Biochemist: A tryptophan on a loop marks this site on phosphoglycerate mutase from Paracoccaceae. The target sequence is: MRHTHADWAPGQDDHARPLSPRGQDEARRLGNWLRKSGHLPSHALVSDAKRTGQSFAALALSCPADALAELYLAEPASLRAAINAQRNTDCLLLLAHNPGIAELASALVQTPPAHAAFYTYPPGATLVLNCDPQGGTAQLIDFTTPADLAPQKRAPKGPI

The starting minibinder, our first working design, is: MKEITEEEFLAAYEEYKKQNAEHKEQIERSFKIAMKPGGFFELYEEKRKEGLTEQEVFHEYLLS

A model of the two together, with the target as the first chain:
Amino acid sequence: MRHTHADWAPGQDDHARPLSPRGQDEARRLGNWLRKSGHLPSHALVSDAKRTGQSFAALALSCPADALAELYLAEPASLRAAINAQRNTDCLLLLAHNPGIAELASALVQTPPAHAAFYTYPPGATLVLNCDPQGGTAQLIDFTTPADLAPQKRAPKGPI
Amino acid sequence: MKEITEEEFLAAYEEYKKQNAEHKEQIERSFKIAMKPGGFFELYEEKRKEGLTEQEVFHEYLLS
């Protein structure tokens, strides 16, 4: 998972950059989606940045989480090493940053999702994989973004 | 309203990199993966038509 939408201001310390009000709502909707879809993590590895910690908190999950400095703006190799250290975990959430999380997502999935946002990997993009116990690439289970979970903005389904 | 050309998009991207030089490596890596299927330009046009600025689009998709 990439953290949800964060505020941006010139001269702000990047590590301390918080979620926007939009990002708080997006993370709440992602948490509801994880519960509803049955994709509940048993453990989480979260970058120690403000925005990643706030994203995890807003998911409202009951699993234990480790806040890890090594995941802040981490390269794909570091992200993969963190996953491999947790290979006895039934369902692992990794909550980190672009570009590393997007690069890792492309490298892990056997077949990319047919989702238009997969390569842009927007804030809150979430990839669910079934990992091979022997390592290597992983089977796509699901991919969603906060835009997929937004309240219906299409014309009303009334008597149109 | 002017249709956004690919040349105008790439010029906006180059200007964004100059304005955010402290994040240049991250921005370039993000752009490379976002452009792999060639869909990021169409997304940029869509977001600009929705009223987002060049800065707002590039901050959302190219920064961590």
């Amino acid at each position: 998972m990439r953290h949800t939408h964060a505020d941006w201001a010139p001269g702000q310390d990047d590590h301390a950059r918080p979620l926007s009000p939009r990002g708080q709502d997006e993370a709440r909707r992602l948490g509801n989606w994880l519960r509803k879809s049955g994709h509940l993590p048993s453990h989480a590895l979260v970058s120690d940045a403000k925005r990643t910690g706030q994203s995890f908190a807003a998911l409202a999950l009951s699993c234990p989480a480790d806040a890890l400095a090594e995941l802040y703006l981490a390269e794909p190799a570091s992200l993969r090493a963190a996953i491999n250290a947790q290979r006895n975990t039934d369902c692992l959430l990794l909550l980190a940053h672009n570009p590393g999380i997007a690069e890792l997502a492309s490298a892990l999935v056997q077949t990319p999702p047919a989702h238009a946002a997969f390569y842009t990997y927007p804030p809150g993009a979430t990839l669910v994989l079934n990992c091979d116990p022997q390592g290597g690439t992983a089977q796509l289970i699901d991919f969603t973004t906060p835009a997929d979970l937004a309240p219906q903005k299409r014309a009303p389904k009334g008597p149109i | 309203m002017k249709e956004i050309t690919e040349e105008e998009f790439l010029a906006a991207y180059e200007e964004y990199k100059k304005q955010n030089a402290e994040h240049k490596e991250q921005i370039e890596r993000s752009f490379k993966i976002a452009m792999k299927p060639g869909g990021f330009f169409e997304l940029y046009e869509e977001k600009r038509k929705e009223g987002l600025t060049e800065q707002e689009v590039f901050h959302e998709y190219l920064l961590s």

How do they meet?

Structural biologist: The binder's second helix lies against target P99, A102 and E103, its third touches target T120, and its fourth helix and tail reach target R2, W8 and R17. All structures and binding effects here are computed estimates, which only experiments could confirm.

Biochemist: What do Q26->I and I33->F do in the binder's second helix?

Structural biologist: This mutant is predicted to bind much more weakly. I26 keeps glutamine's contact with target P99, while F33 extends to target S106, but binder A34 leaves target T120. The ring may be too bulky, or the lost amide may matter.

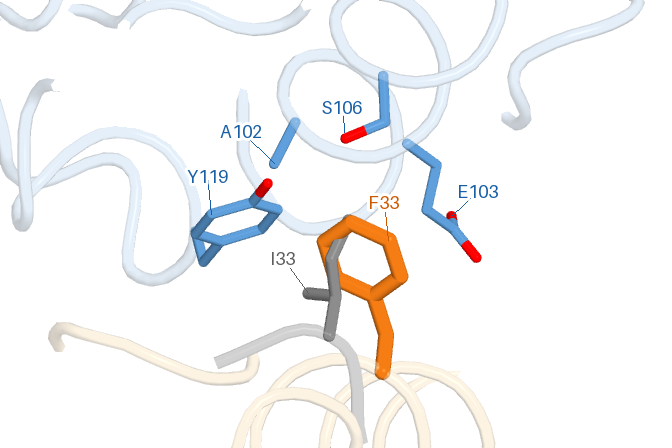
Binder I33->F, old side chain gray and new orange, beside target A102, E103, S106 and Y119 in blue. The close-ups each come from a single predicted structure, whose polar contacts are dashed; the text goes by what most predictions agree on, which may be fewer bonds.

Biochemist: And I33->L, with Q55->E in the fourth helix?

Structural biologist: The pair is predicted to weaken binding. L33 adds target Y119 and E55 meets target W8, while binder R29 shifts its packing from target P99 to E103. These contacts do not explain the decline.

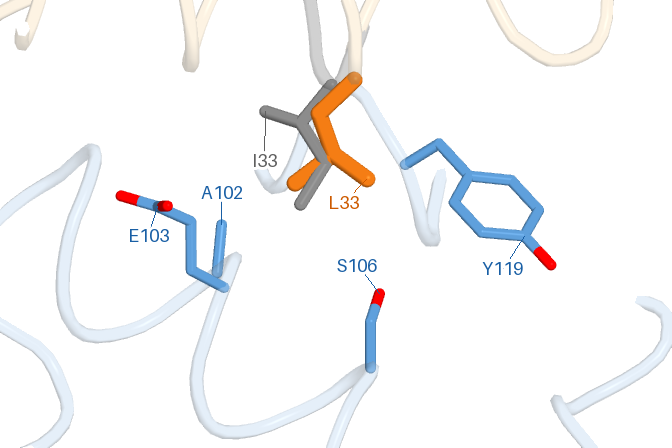
Binder I33->L near target A102, E103, S106 and Y119.

Biochemist: What about L43->K in the third helix and E60->D in the fourth?

Structural biologist: They are predicted to weaken binding greatly. Lysine gives up leucine's packing against target T120. The shorter acid loses target H5 and P123 and trades a salt bridge with target R22 for one with R17. The binder also shifts, perhaps because two supports change together.

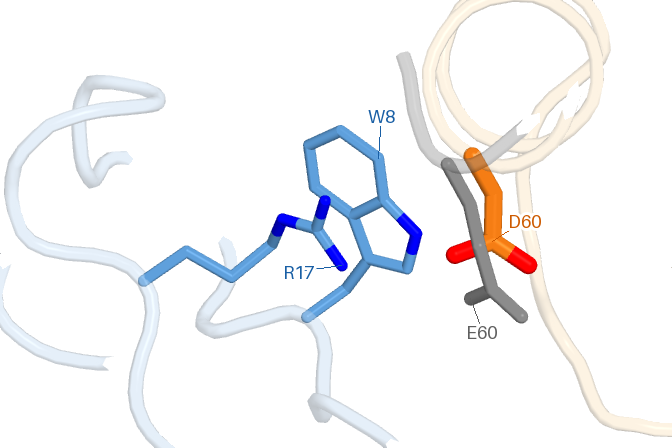
Binder E60->D near target W8 and R17, with the old binder laid onto the new pose.

Biochemist: How do H23->F, in a loop, and Q26->K fare?

Structural biologist: The mutant is predicted to bind more weakly. K26 gains a salt bridge to target E75 and a hydrogen bond to target L73's backbone, but F23 loses histidine's faint touch on target W8. A new charge pair may not repay the cost of shedding water.

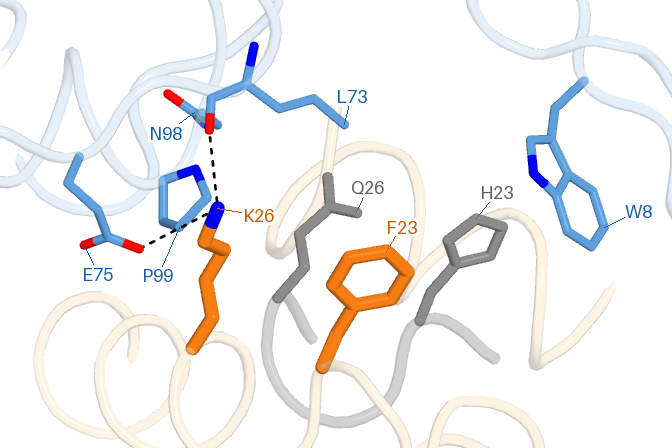
Binder Q26->K and H23->F with target W8, L73, E75 and P99.

Biochemist: Suppose the second helix takes A34->K and K36->P?

Structural biologist: Predicted binding is far weaker. The original residues rest against target T120 and Y119, respectively, but the mutant cannot be placed reliably. Proline may disrupt the helix, or lysine may crowd alanine's spot.

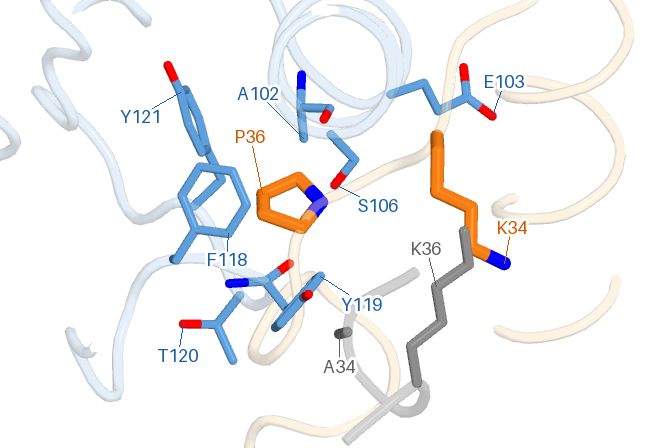
Binder A34->K and K36->P, laid onto the earlier pose, near target Y119 and T120.

Biochemist: What of S30->A in that helix and P37->G in the following loop?

Structural biologist: Binding is predicted to stay about the same, so neither is kept. Alanine settles against target P99, which serine only grazes, while glycine loses most of proline's contact with target Y119. The effects may cancel.

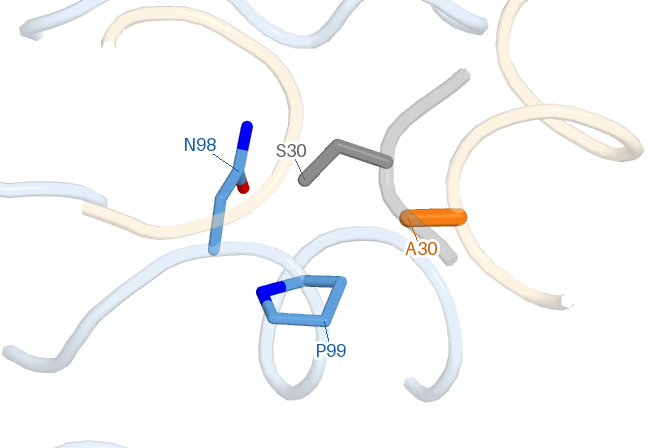
Binder S30->A beside target N98 and P99.

Biochemist: And R29->F with L43->I?

Structural biologist: These replacements are predicted to weaken binding sharply, leaving no trustworthy arrangement. Phenylalanine cannot reproduce the second-helix arginine's salt bridges to target E75 and E103, a plausible cause, although isoleucine could also fit target T120 less well.

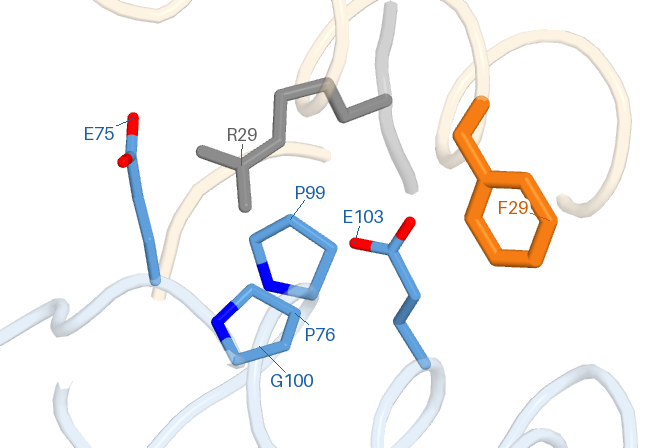
Binder R29->F near target E75, P99 and E103.

Biochemist: What happens with Q26->M and R29->K?

Structural biologist: This mutant is predicted to bind much more weakly. M26 still touches target P99 and K29 keeps both salt bridges, though binder I33 loses target A102. So small a contact change leaves the drop largely unexplained.

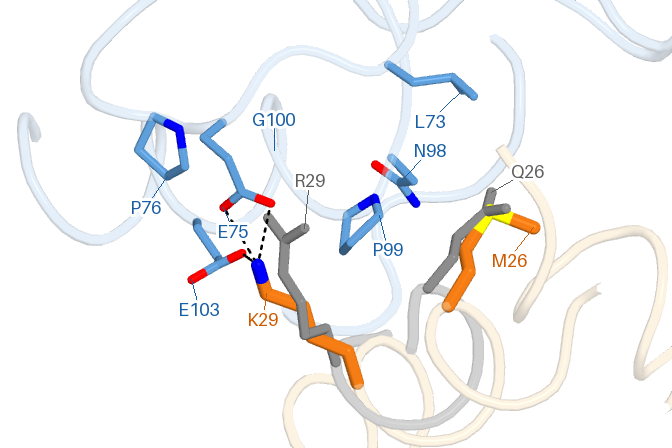
Binder R29->K and Q26->M near target L73, E75, P99 and E103.

Biochemist: And S30->G, with E56->Q in the fourth helix?

Structural biologist: They are predicted to strengthen binding, and this mutant becomes the working design. G30, like serine, only grazes target P99, while Q56 gains packing against target W8. Binder Q26 also hydrogen-bonds to target L73's backbone. A neutral amide may suit the tryptophan ring here, but neither replacement is isolated.

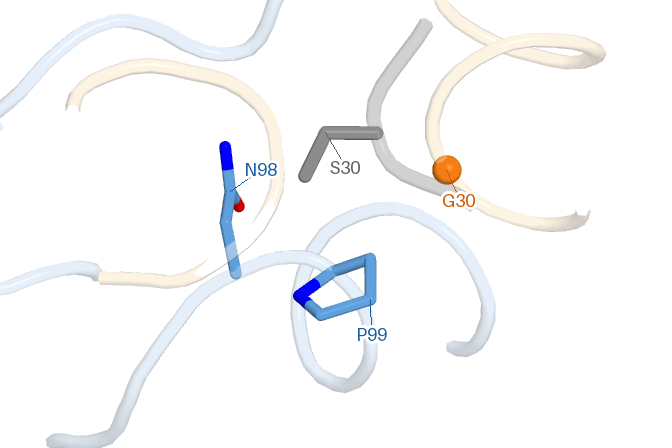
Binder S30->G beside target N98 and P99.

Biochemist: From there, what do A34->M and H59->A do?

Structural biologist: They are predicted to weaken binding. M34 presses against target T120, which alanine now only brushes, but binder I33 loses target Y119. A59, in the fourth helix, still meets target W8, presumably with less surface than histidine offers.

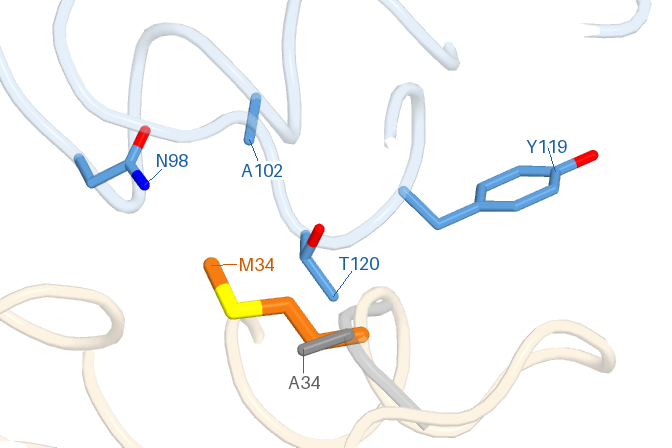
Binder A34->M near target A102, Y119 and T120.

Biochemist: How about I33->L with V57->I?

Structural biologist: Predicted binding is essentially unchanged, so neither is kept. Leucine retains target E103 and Y119 and adds A102, suggesting tolerance for a similar aliphatic group in this design. Neither fourth-helix residue at 57 steadily contacts the target.

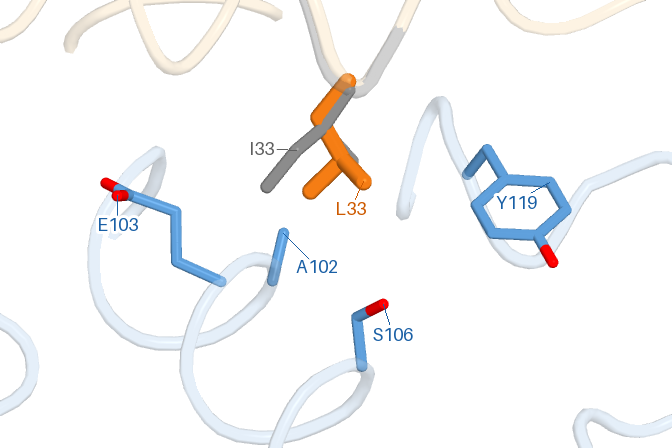
Binder I33->L beside target A102, E103 and Y119.

Biochemist: And Q26->K with G30->F?

Structural biologist: The mutant is predicted to bind more weakly. Lysine again pairs with target E75, and F30 spreads over target P99, A102 and T120, but binder I33 loses target E103. The ring may wedge the helix outward.

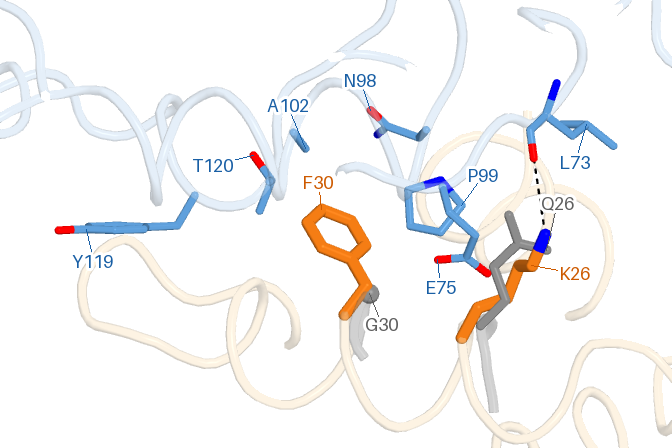
Binder Q26->K and G30->F near target E75, P99, A102 and T120.

Biochemist: What follows from P37->V and Q56->F?

Structural biologist: These are predicted to weaken binding greatly. V37 loses a faint contact with target Y119. F56 still meets target W8, but the binder shifts, parting its K36 and F40 from target Y119 and T120. Accommodating the ring may be responsible.

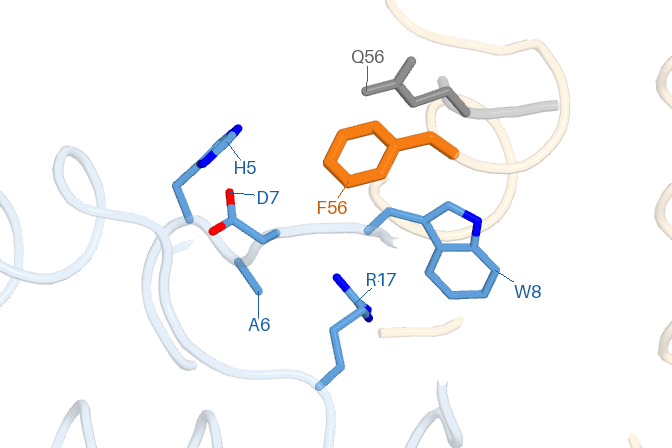
Binder Q56->F near target H5, W8 and R17.

Biochemist: And the loop replacement G38->V with E60->D?

Structural biologist: Much weaker binding is predicted. D60 keeps the backbone hydrogen bond with target R2 but again loses P123, suggesting that length matters. Binder position 38 makes no steady contact either way, though valine could strain the loop.

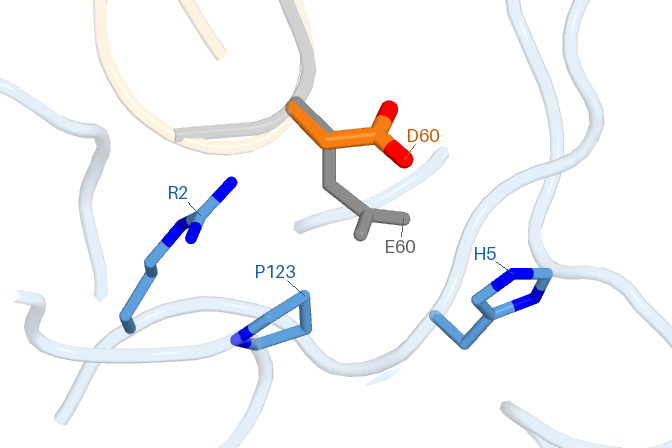
Binder E60->D beside target R2, H5 and P123.

Biochemist: What about P37->G with Q55->E?

Structural biologist: This mutant is predicted to bind more tightly and becomes the working design. G37 still skims target Y119, while E55 rests against target W8, which glutamine only brushes. That packing may help, but both replacements appear earlier without a gain, so context seems to matter.

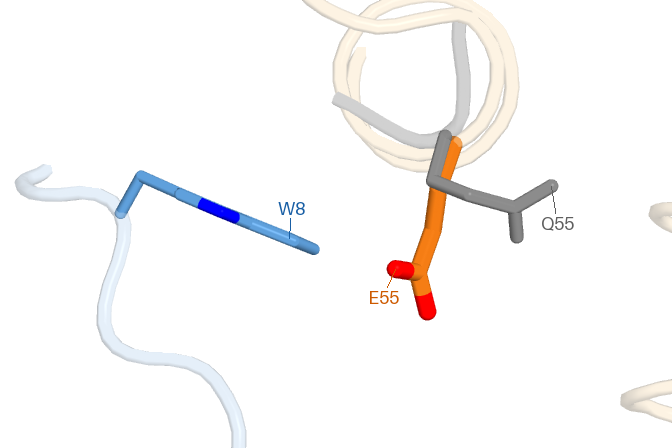
Binder Q55->E beside target W8.

Biochemist: And E22->K with T53->S, both in loops?

Structural biologist: The mutant is predicted to bind about equally well and is not kept. Binder position 22 stays clear of the target, and S53 gains only a glancing touch on target W8.

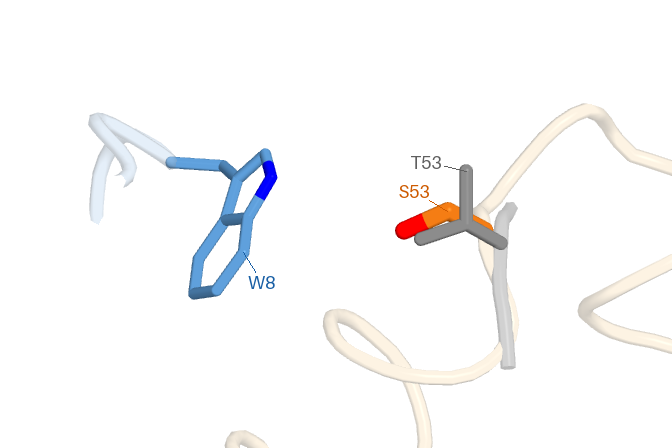
Binder T53->S near target W8.

Biochemist: How do F40->L, in the third helix, and Q56->V fare?

Structural biologist: They are predicted to weaken binding. Leucine scarcely reaches target T120, where phenylalanine packs, while V56 keeps contact with target W8. Losing the ring may be the cost, though valine also suits helices poorly.

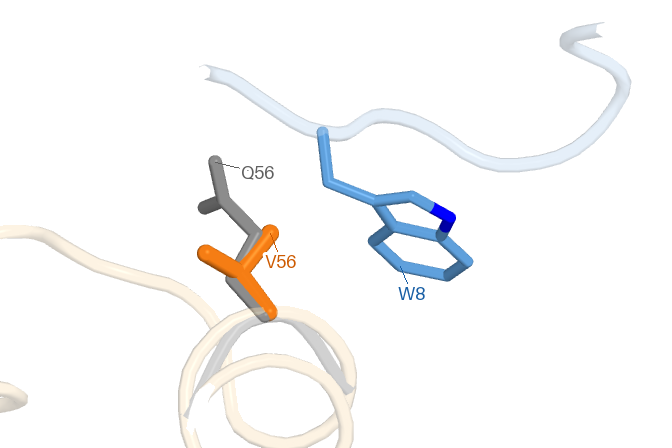
Binder Q56->V beside target W8.

Biochemist: Which design comes out best?

Structural biologist: The one carrying S30->G, P37->G, Q55->E and E56->Q is predicted to bind far more tightly than the start, with a confidently modelled interface. Its sequence is: MKEITEEEFLAAYEEYKKQNAEHKEQIERGFKIAMKGGGFFELYEEKRKEGLTEEQVFHEYLLS

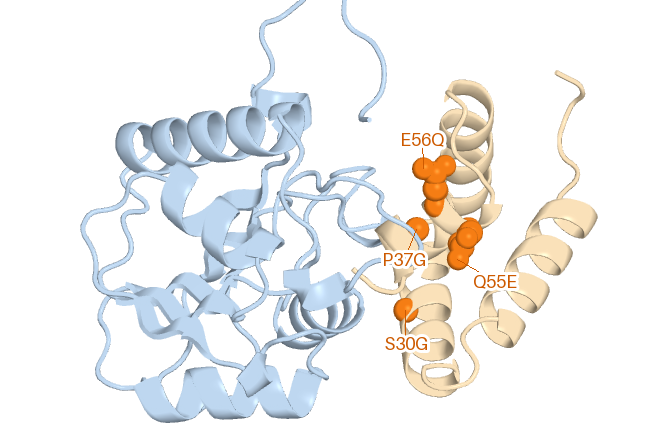
The final complex, target pale blue and binder pale orange, with changed side chains as orange spheres.

Biochemist: So what does this target want from a binder?

Structural biologist: The predictions favor a second helix offering glutamine at 26 to target L73 and P99, arginine at 29 to target E75 and E103, a small residue at 30, and an aliphatic one at 33. Hydrophobic binder F40, L43 and Y61 cover target T120. Polar binder E55, Q56 and H59 gather around target W8, while glutamate at 60 reaches target P123.

Since replacements come in pairs, the cautions are inferences: avoid bulk at binder positions 30 and 34, aromatic rings at 29, 33 and 56, proline at 36, and shorter side chains at 40 and 60.